# Shaping a minibinder against bacterial Pirin

A lone tryptophan stands out at this site on bacterial Pirin. Around it, strands and loops supply histidines, prolines and an aspartate, while a helix nearby carries arginines, an isoleucine and a glutamine.

Target sequence: MTMTRRRFLVDSMLATVAVAAGCRSASESRAPAFIATSDRSVLQTLEGMPTSDGAGVRLTRVIGQPALRHLDPFLMLDRFHSDEPGAYLAGFPDHPHRGFETVTVMLEGRMRHRDSQGNSGLILGAGSQWMTAGRGIIHSEMPEQDRGLMSGFQLWLNLPAKEKMCTPYYQDLVPERLSEAKLSAAGSHVRLIAGGVSGLVGPVRERPTQPILFTLRLEDDQPFEVELPPEHTAFAFVHEGEVDLGPEGKPKTVRAGNLALLGSGKRLRLRATNQRSAVLVAAGRPLREPIVQHGPFVMNTREEIRQAIEDYQNGVLDKA

Starting binder, a helical chain of 63 residues: MSDRVFYSWLGFMRKVKEKEGEEIYQEFMDIYERNDGDPREFFLDLYKNGTPEQKKILKKYRK

Predicted complex (target, then binder):
Amino acid sequence: MTMTRRRFLVDSMLATVAVAAGCRSASESRAPAFIATSDRSVLQTLEGMPTSDGAGVRLTRVIGQPALRHLDPFLMLDRFHSDEPGAYLAGFPDHPHRGFETVTVMLEGRMRHRDSQGNSGLILGAGSQWMTAGRGIIHSEMPEQDRGLMSGFQLWLNLPAKEKMCTPYYQDLVPERLSEAKLSAAGSHVRLIAGGVSGLVGPVRERPTQPILFTLRLEDDQPFEVELPPEHTAFAFVHEGEVDLGPEGKPKTVRAGNLALLGSGKRLRLRATNQRSAVLVAAGRPLREPIVQHGPFVMNTREEIRQAIEDYQNGVLDKA
Amino acid sequence: MSDRVFYSWLGFMRKVKEKEGEEIYQEFMDIYERNDGDPREFFLDLYKNGTPEQKKILKKYRK
């Protein structure tokens, strides 16, 4: 039995429909979407960079490294993945944020968040947390386990200037609240946190960057396809196995540990090549606004950063 | 990474403001800003080029 046996013959006729397509002003809706639309290509790949953060948590920084400081609207992507308690037990003691959103995507493990307003919640494996820091939040994120695998991601998502001082907001998403669909008899599945994908809608809605965020597990080599808004910035991070990503006939092979930056286009296409694979996929509307970041503060100007520092030092960062 | 050093810098500056006063705090903010808001460069500049009093304050509160 081969894990990677693939029947290319299923897709052999895809190209014939699109060959004659040009710009059709009034009739774009008549062409088959998968044939008439540009599939997103891989513009580049980047390996994540080992680092540490918080009180000594070992992690891999994917977005936020020198090779990729930002990917508008995304500011940072960290992967934490270890079954060694020393890699994660230190956690992220009380720290401030202003001007953006954080998204914790848990694959396995238990993480407790607490903030200075008395809110608390448990983030479980297969669950998530979406936190809009906005005007300001002081919070901690601490493991609530002393052994075993801790695995997941933290994604920072910018806010437009007019929303950076908004009232803070949490969405604690237990696994049962996420939208999930089985993709194959072998057990491939998608778990959707934000946005609409193939008739599924994630629990996080109506954010200013119109995010799409989901995890994908591939247990066979059946192709996965999804439409994304053509102008959204999009990436795929492969964290297990290996996938072919991009247009049929011109795919890019992307191995675990690597981020694929995606070009513009209407559709993302990918499939596992030769083993079980897992992918984090995100897309969002670029803001095209200035970014000034000093640690946990992300604003549009140096003066706004100075104000954030002063508000924090004066004990009023998280107050109205 | 930048987050750890930035948090250390925030803690240092809080102690400076509380214990040494606003005038000294603003002196250190000016050093921070002339180093393009980089906490690592701030501490290096202070260590290498600070006045004796500034170096004494650095030693007293850094950690």
């Amino acid at each position: 039995m081969t894990m990677t046996r693939r029947r290319f013959l299923v897709d052999s006729m895809l190209a014939t429909v699109a060959v004659a397509a040009g710009c059709r002003s009034a009739s774009e809706s008549r062409a088959p979407a998968f044939i008439a639309t540009s599939d997103r290509s891989v513009l580049q790949t980047l390996e994540g960079m080992p680092t540490s953060d918080g009180a000594g948590v070992r992690l891999t920084r994917v977005i936020g490294q020198p090779a990729l400081r930002h990917l508008d609207p995304f500011l940072m992507l960290d992967r934490f993945h270890s079954d060694e308690p020393g890699a994660y037990l230190a956690g992220f003691p009380d720290h401030p944020h202003r001007g953006f959103e954080t998204v914790t995507v848990m694959l396995e493990g238990r993480m407790r968040h607490r903030d200075s307003q008395g809110n608390s919640g448990l983030i479980l494996g297969a669950g998530s947390q979406w936190m809009t820091a906005g005007r300001g939040i002081i919070h901690s994120e601490m493991p609530e386990q002393d052994r075993g695998l801790m695995s997941g991601f933290q994604l920072w998502l910018n806010l437009p200037a007019k929303e950076k001082m908004c009232t803070p907001y949490y969405q604690d998403l237990v696994p049962e609240r996420l939208s999930e669909a089985k993709l194959s008899a072998a057990g491939s599945h998608v778990r959707l946190i934000a946005g609409g994908v193939s008739g599924l809608v994630g629990p996080v809605r109506e954010r200013p960057t119109q995010p799409i965020l989901f995890t994908l597990r591939l247990e066979d080599d059946q192709p996965f396809e999804v439409e994304l808004p053509p102008e959204h910035t999009a990436f795929a991070f492969v964290h297990e196995g290996e996938v072919d990503l991009g247009p049929e006939g011109k795919p890019k092979t992307v191995r675990a540990g690597n981020l694929a930056l995606l070009g513009s286009g209407k559709r993302l296409r990918l499939r596992a090549t030769n083993q079980r694979s897992a992918v984090l996929v995100a897309a969002g509307r670029p803001l095209r606004e200035p970014i000034v970041q000093h640690g946990p503060f992300v604003m549009n100007t140096r003066e706004e950063i100075r104000q954030a520092i002063e508000d924090y030092q004066n004990g009023v960062l998280d107050k109205a | 990474m930048s987050d750890r050093v930035f948090y250390s810098w925030l803690g240092f500056m809080r102690k400076v403001k509380e214990k040494e006063g606003e005038e000294i705090y603003q002196e250190f903010m000016d050093i921070y800003e002339r180093n393009d808001g980089d906490p690592r460069e701030f501490f290096l500049d202070l260590y290498k080029n600070g006045t004796p009093e500034q170096k004494k304050i650095l030693k007293k509160y850094r950690k």

Nothing here is measured: the structures are predicted, and each change in binding is a model's estimate of a variant's interface. Every variant is built from and compared with the incumbent, the best design so far. Mutations are always in the binder, and their contact partners belong to Pirin.

## The two ends of the first helix

What follows from methionine in place of Asp3 and glutamine in place of Arg14? Asp3 lies near Pirin's like-charged Asp53, and Arg14 grazes Tyr312 and Gln313.

Predicted affinity rises, and this variant becomes the incumbent. Met3 packs against Trp156 and Gly295, and Gln14 against Gln313. Trading repulsion for nonpolar contact plausibly helps, though either mutation could be responsible.

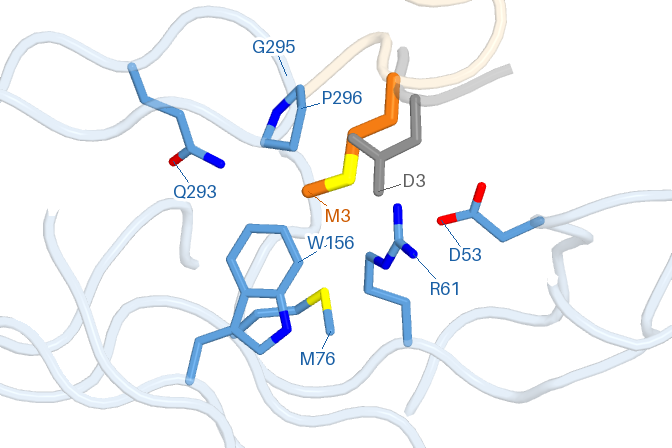
Methionine in place of Asp3 near Asp53, Trp156 and Gly295, with the old side chain gray, the new one orange and target residues blue. Here and below, any dashes link polar atoms that lie close in one sampled model; a bond that most other predictions lack is treated as absent in the text.

How does the binder fare with arginine in place of Lys17 and aspartate in place of Pro52? Lys17 rests on Gln313 and hydrogen-bonds to Asn314; Pro52, in the fourth helix, has no lasting contact.

Predicted affinity holds level, so the incumbent stays. Arg17 forms a salt bridge with Glu310 instead, while the binder's Met29 and Tyr32 leave Ile309. Gains and losses may cancel.

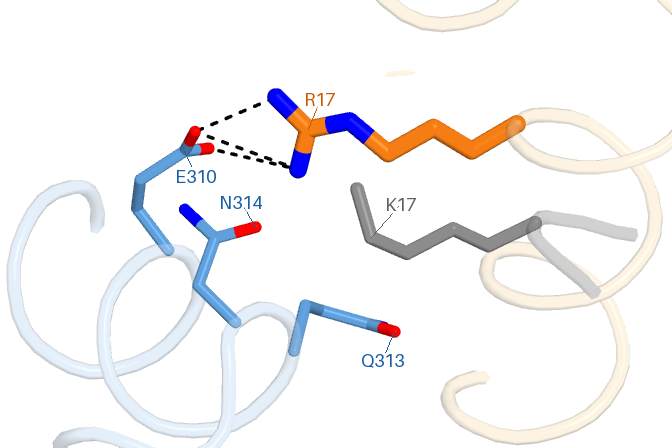
Arginine in place of Lys17, with Pirin's Glu310, Gln313 and Asn314.

## Across both contact helices

What about glycine in place of Met13, which brushes Gln313, and tyrosine in place of Glu33, which lies against Arg306 from the second helix?

The variant underperforms in silico and is dropped. Tyr33 still meets Arg306, but the binder's Met3 loses Trp156 and its Tyr32 stops packing on His294. Glycine may loosen the first helix, and tyrosine cannot complement arginine's charge.

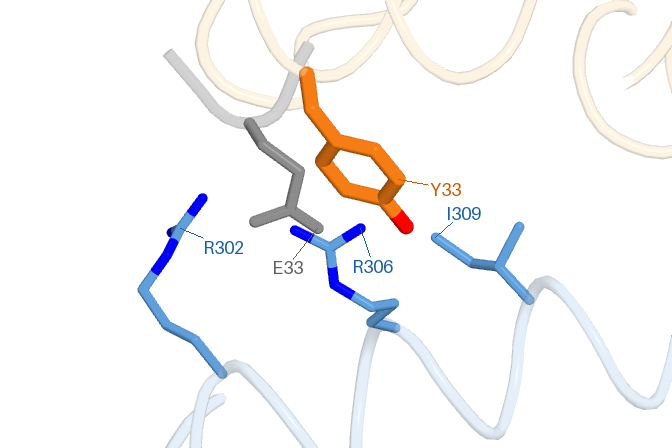
Tyrosine in place of Glu33, with Pirin's Arg302, Arg306 and Ile309.

What does leucine in place of Met3 do alongside aspartate in place of Trp9? Met3 touches Trp156 and Gly295, and Trp9 covers Ile309.

The pair is computed to be highly unfavorable and is discarded. No reliable binding pose emerges. A small charged group is probably a poor partner for isoleucine, though the leucine may share the blame.

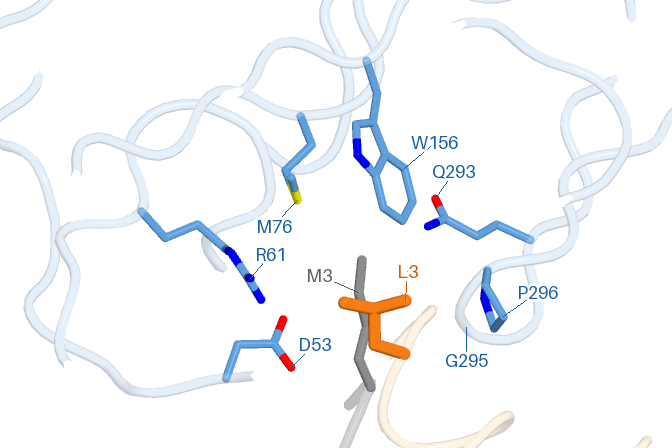
Leucine in place of Met3, laid onto the earlier pose near Pirin's Asp53, Trp156 and Gly295.

What comes of glutamine in place of Arg4 and asparagine in place of Phe6? Arg4 hydrogen-bonds to Pirin's Ser52, and Phe6 nestles against His294, Gly295, Pro296 and Phe297.

Predicted affinity falls steeply, leaving the incumbent in place. The binder shifts: Gln4 reaches Pirin's Asp53, Arg61, Trp156 and Gln293, while Asn6 holds no stable contact. Losing the ring that spans that backbone stretch is a likely cause.

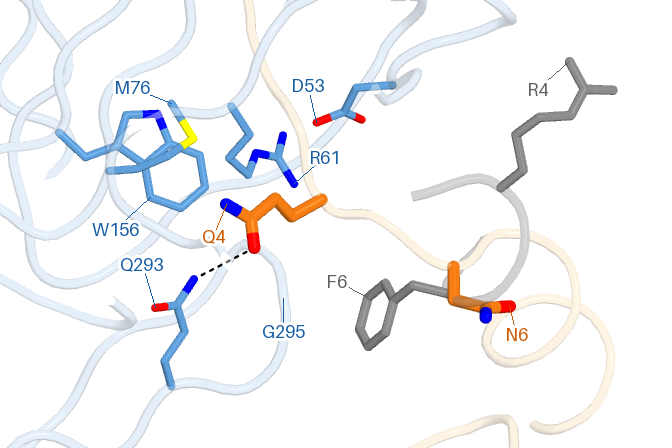
Glutamine in place of Arg4 and asparagine in place of Phe6, with the old binder laid onto the new pose near Pirin's Arg61, Trp156 and Gln293.

How do lysine in place of Arg4 and proline in place of Glu33 compare, given the old residues' contacts with Pirin's Ser52 and Arg306, respectively?

This variant underperforms badly in silico and is set aside. The model cannot place it with confidence. Lysine keeps the charge, so suspicion falls more on proline, which lacks the backbone hydrogen a helix needs.

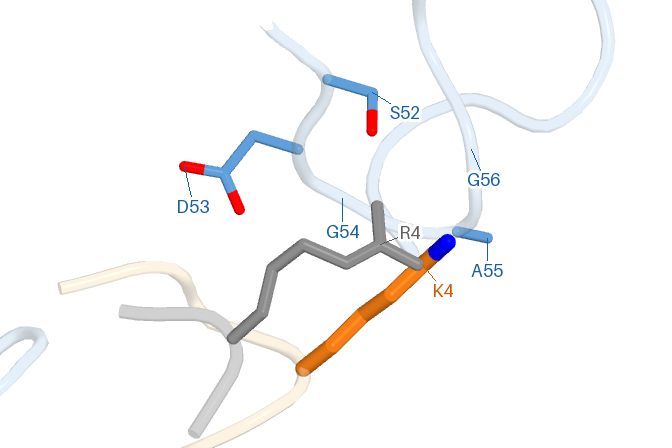
Lysine in place of Arg4, with Pirin's Ser52, Asp53 and Gly54.

What happens with tyrosine in place of Trp9 and phenylalanine in place of Tyr32? Both original rings touch Ile309, and Tyr32 also packs against and hydrogen-bonds to His294.

Predicted affinity falls sharply, and neither mutation is kept. Again there is no dependable pose. Phenylalanine lacks the hydroxyl for bonding to His294, and Tyr9 may bring one beside nonpolar Ile309; either could matter.

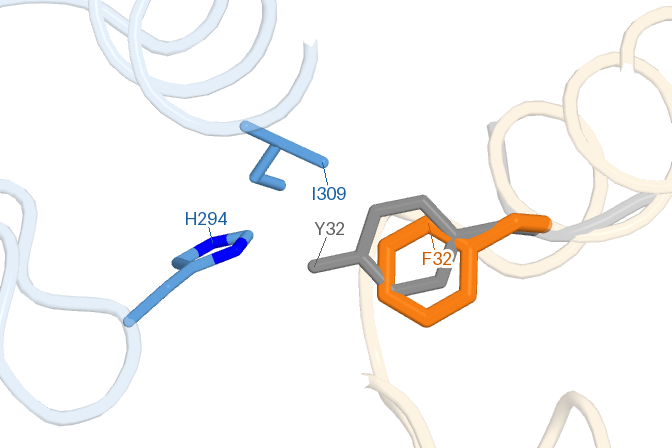
Phenylalanine in place of Tyr32, laid onto the earlier pose beside Pirin's His294 and Ile309.

What results from leucine in place of Met3 and isoleucine in place of Leu10? Met3 contacts Trp156 and Gly295, while Leu10 packs on Tyr312 and has a backbone hydrogen bond with Gln313.

The combination is computed to be unfavorable, so the incumbent stands. Leu3 moves toward Pirin's Asp53, Gly54 and His95, Ile10 packs without the hydrogen bond, and the binder's Phe6 loses His294 and Gly295. The altered branching may seat the helix differently.

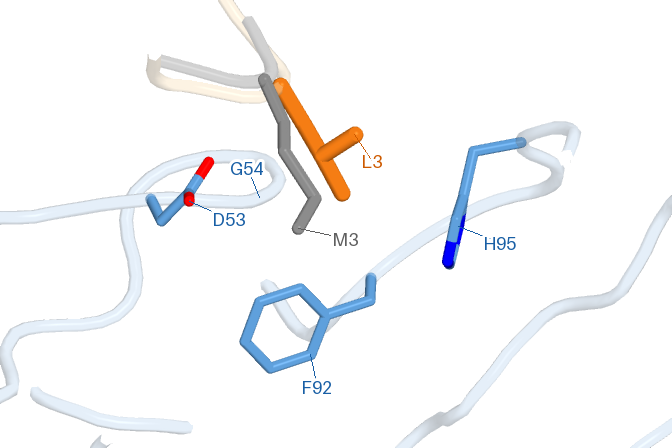
Leucine in place of Met3, with the old binder laid onto the new pose near Pirin's Asp53, Gly54 and His95.

## The rim and the supporting scaffold

What is the effect of lysine in place of Arg34, in the second helix, and glutamate in place of Lys56, in the fourth? Neither original residue consistently touches Pirin.

The variant outperforms the incumbent in silico and replaces it. The new side chains also stay clear, yet the binder's Gln14 gains a hydrogen bond to the Gln313 backbone, and its Tyr25 packs on Glu310 and bonds to Gln313. Any benefit appears indirect.

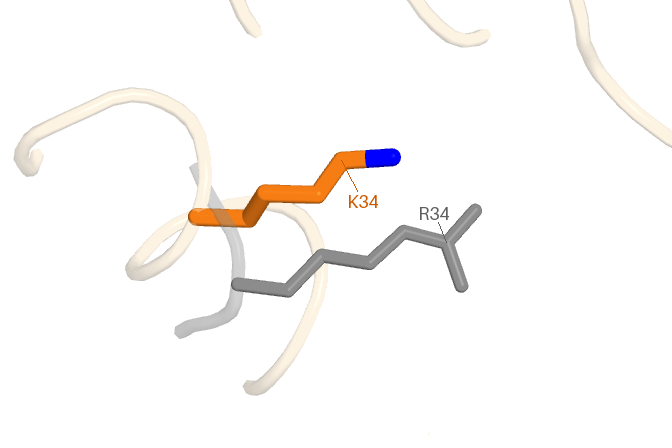
Lysine in place of Arg34, with no target residue near enough to draw.

Where do isoleucine in place of Val5 and phenylalanine in place of Trp9 lead? Val5 has no regular partner, and Trp9 leans on Ile309.

Predicted affinity is essentially unchanged, and the incumbent remains. Ile5 stays out of contact and Phe9 only skims Ile309, but the binder's Leu10 now packs there, perhaps compensating for the smaller ring.

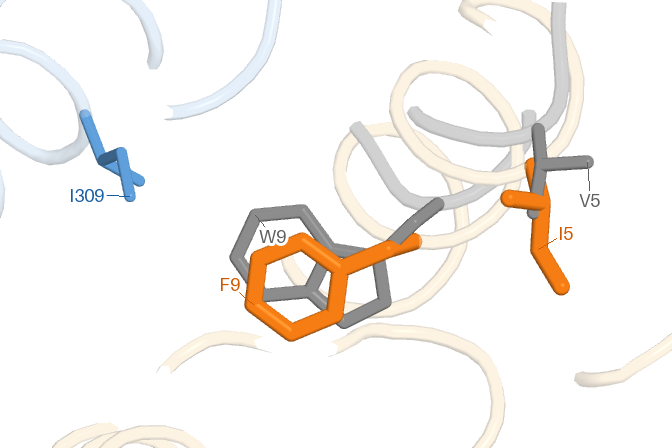
Phenylalanine in place of Trp9 and isoleucine in place of Val5, with Pirin's Ile309.

What about alanine in place of Gly11, aspartate in place of Glu18 and alanine in place of Pro39? The first two sit in the first helix and the last in the third, all without persistent target contacts.

The trio is computed to be favorable and is carried forward. None of the replacements engages Pirin, so contacts do not explain the gain. Alanine may steady the helices.

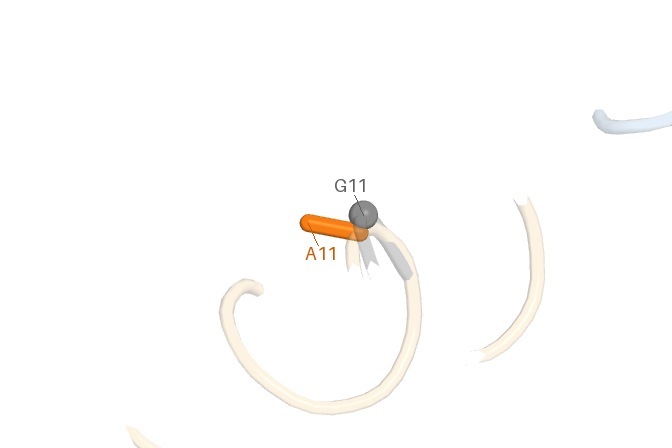
Alanine in place of Gly11, with no target residue within drawing range.

## From Pirin's tryptophan to its arginines

How does the design respond to aspartate in place of Met3, glutamate in place of Tyr7 and phenylalanine in place of Trp9? Met3 now touches Pirin's Asp53, Trp156 and Gly295; Tyr7 touches His95 and Pro296; Trp9 touches Ile309.

Predicted affinity falls a long way, and the variant is rejected. Asp3 again sits near the negative Asp53, Glu7 makes no lasting contact, and Phe9 packs on Ile309. Since Phe9 was tolerated earlier, the two acids are the likelier culprits.

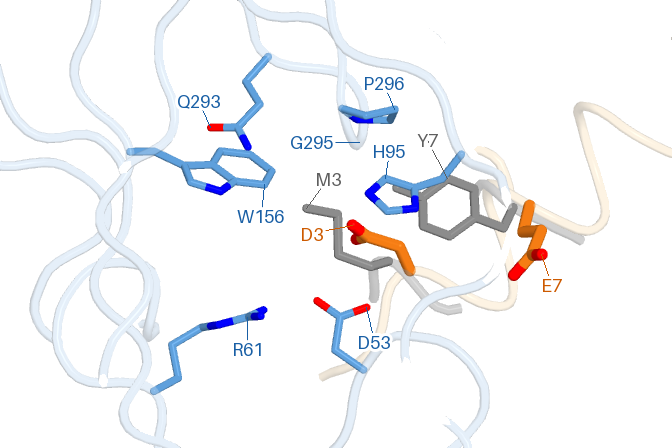
Aspartate in place of Met3 and glutamate in place of Tyr7, near Pirin's Asp53, His95, Trp156 and Pro296.

What follows from valine in place of Met3, asparagine in place of Gln14 and threonine in place of Asp36? Met3 spans Pirin's Asp53, Trp156 and Gly295, Gln14 packs and bonds at Gln313, and Asp36, in a loop, has no steady partner.

In silico the variant underperforms by a wide margin and goes no further. Val3 retains only Asp53, while Asn14 and Thr36 just brush Gln313 and His294, respectively. The shorter side chains at 3 and 14 probably lack the reach.

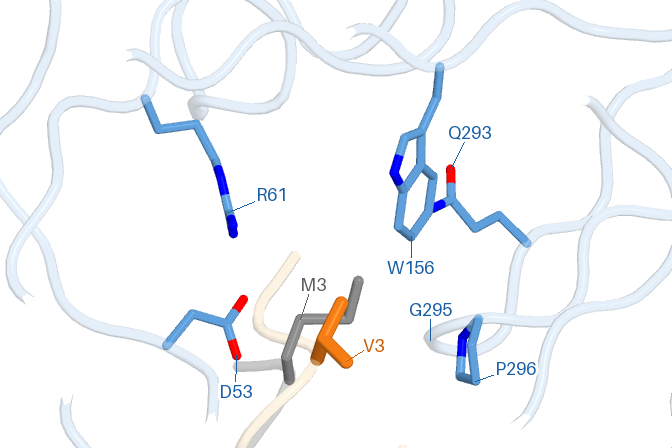
Valine in place of Met3, with Pirin's Asp53, Trp156 and Gly295.

What changes with glutamine in place of Asp30 and leucine in place of Glu33, two acids that form salt bridges with Arg306?

Predicted affinity falls, so both acids stay. Gln30 scarcely meets Arg306; Leu33 packs against it and makes a backbone hydrogen bond with Arg302. These contacts apparently cannot replace the charge pairing.

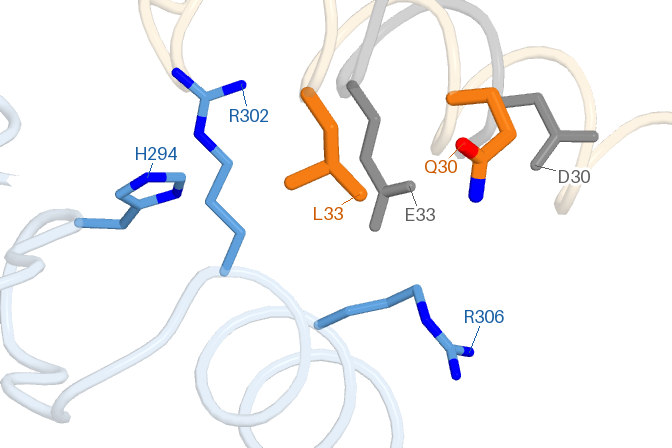
Leucine in place of Glu33 and glutamine in place of Asp30, with Pirin's His294, Arg302 and Arg306.

How do arginine in place of Gln14 and aspartate in place of Glu33 fare? Gln14 packs against Gln313 and bonds to its backbone, while Glu33 packs and pairs with Arg306.

The change is computed to be strongly unfavorable and is not adopted. Asp33 bridges to both Arg302 and Arg306, and Arg14 bonds to the Tyr312 backbone, but the binder's Gln14, Lys17 and Tyr25 contacts with Gln313 are lost or reduced. That loss may outweigh the extra salt bridge.

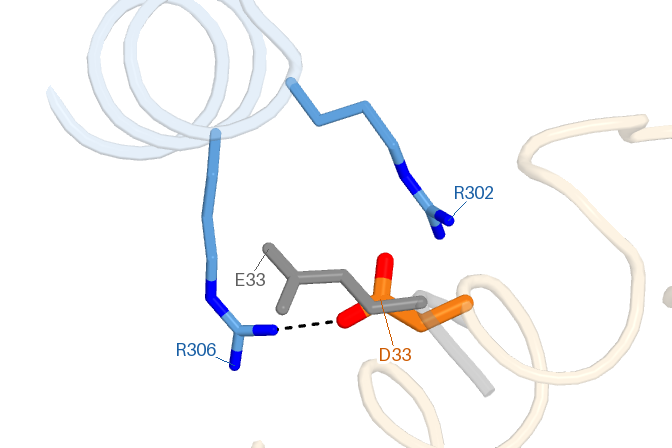
Aspartate in place of Glu33, with Pirin's Arg302 and Arg306.

## The whole interface

The best design is the variant that introduced Ala11, Asp18 and Ala39, and it also inherits Met3, Gln14, Lys34 and Glu56. It far outperforms the starting binder in silico, with a confidently predicted interface.

Final sequence: MSMRVFYSWLAFMQKVKDKEGEEIYQEFMDIYEKNDGDAREFFLDLYKNGTPEQKEILKKYRK

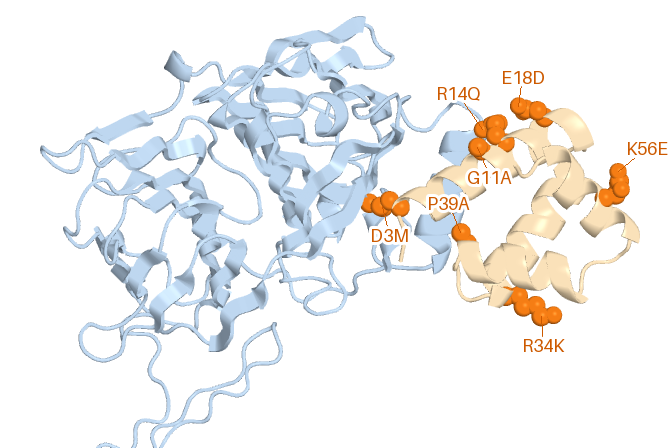
The final complex, with Pirin pale blue, the binder pale orange and side chains that differ from the start as orange spheres.

With the caution that mutations always came in groups, the predictions favor a largely nonpolar face on the binder's first helix. That means flexible Met3 reaching Trp156, aromatic Phe6 and Tyr7 around Pro296, tryptophan or phenylalanine at 9 beside Ile309, and Leu10 against Tyr312.

Along Pirin's helix, they favor the binder's Gln14, Lys17 and Tyr25 around Gln313, with Asp30 and Glu33 pairing with Arg306. The binder's Gln26 and Met29 add contacts there, and its Tyr32 offers a hydroxyl to His294.

The modelled results argue against acids at binder positions 3, 7 and 9, shorter side chains at 3, 6 and 14, removing the Tyr32 hydroxyl or the acids facing Arg306, and introducing glycine or proline into the contact helices.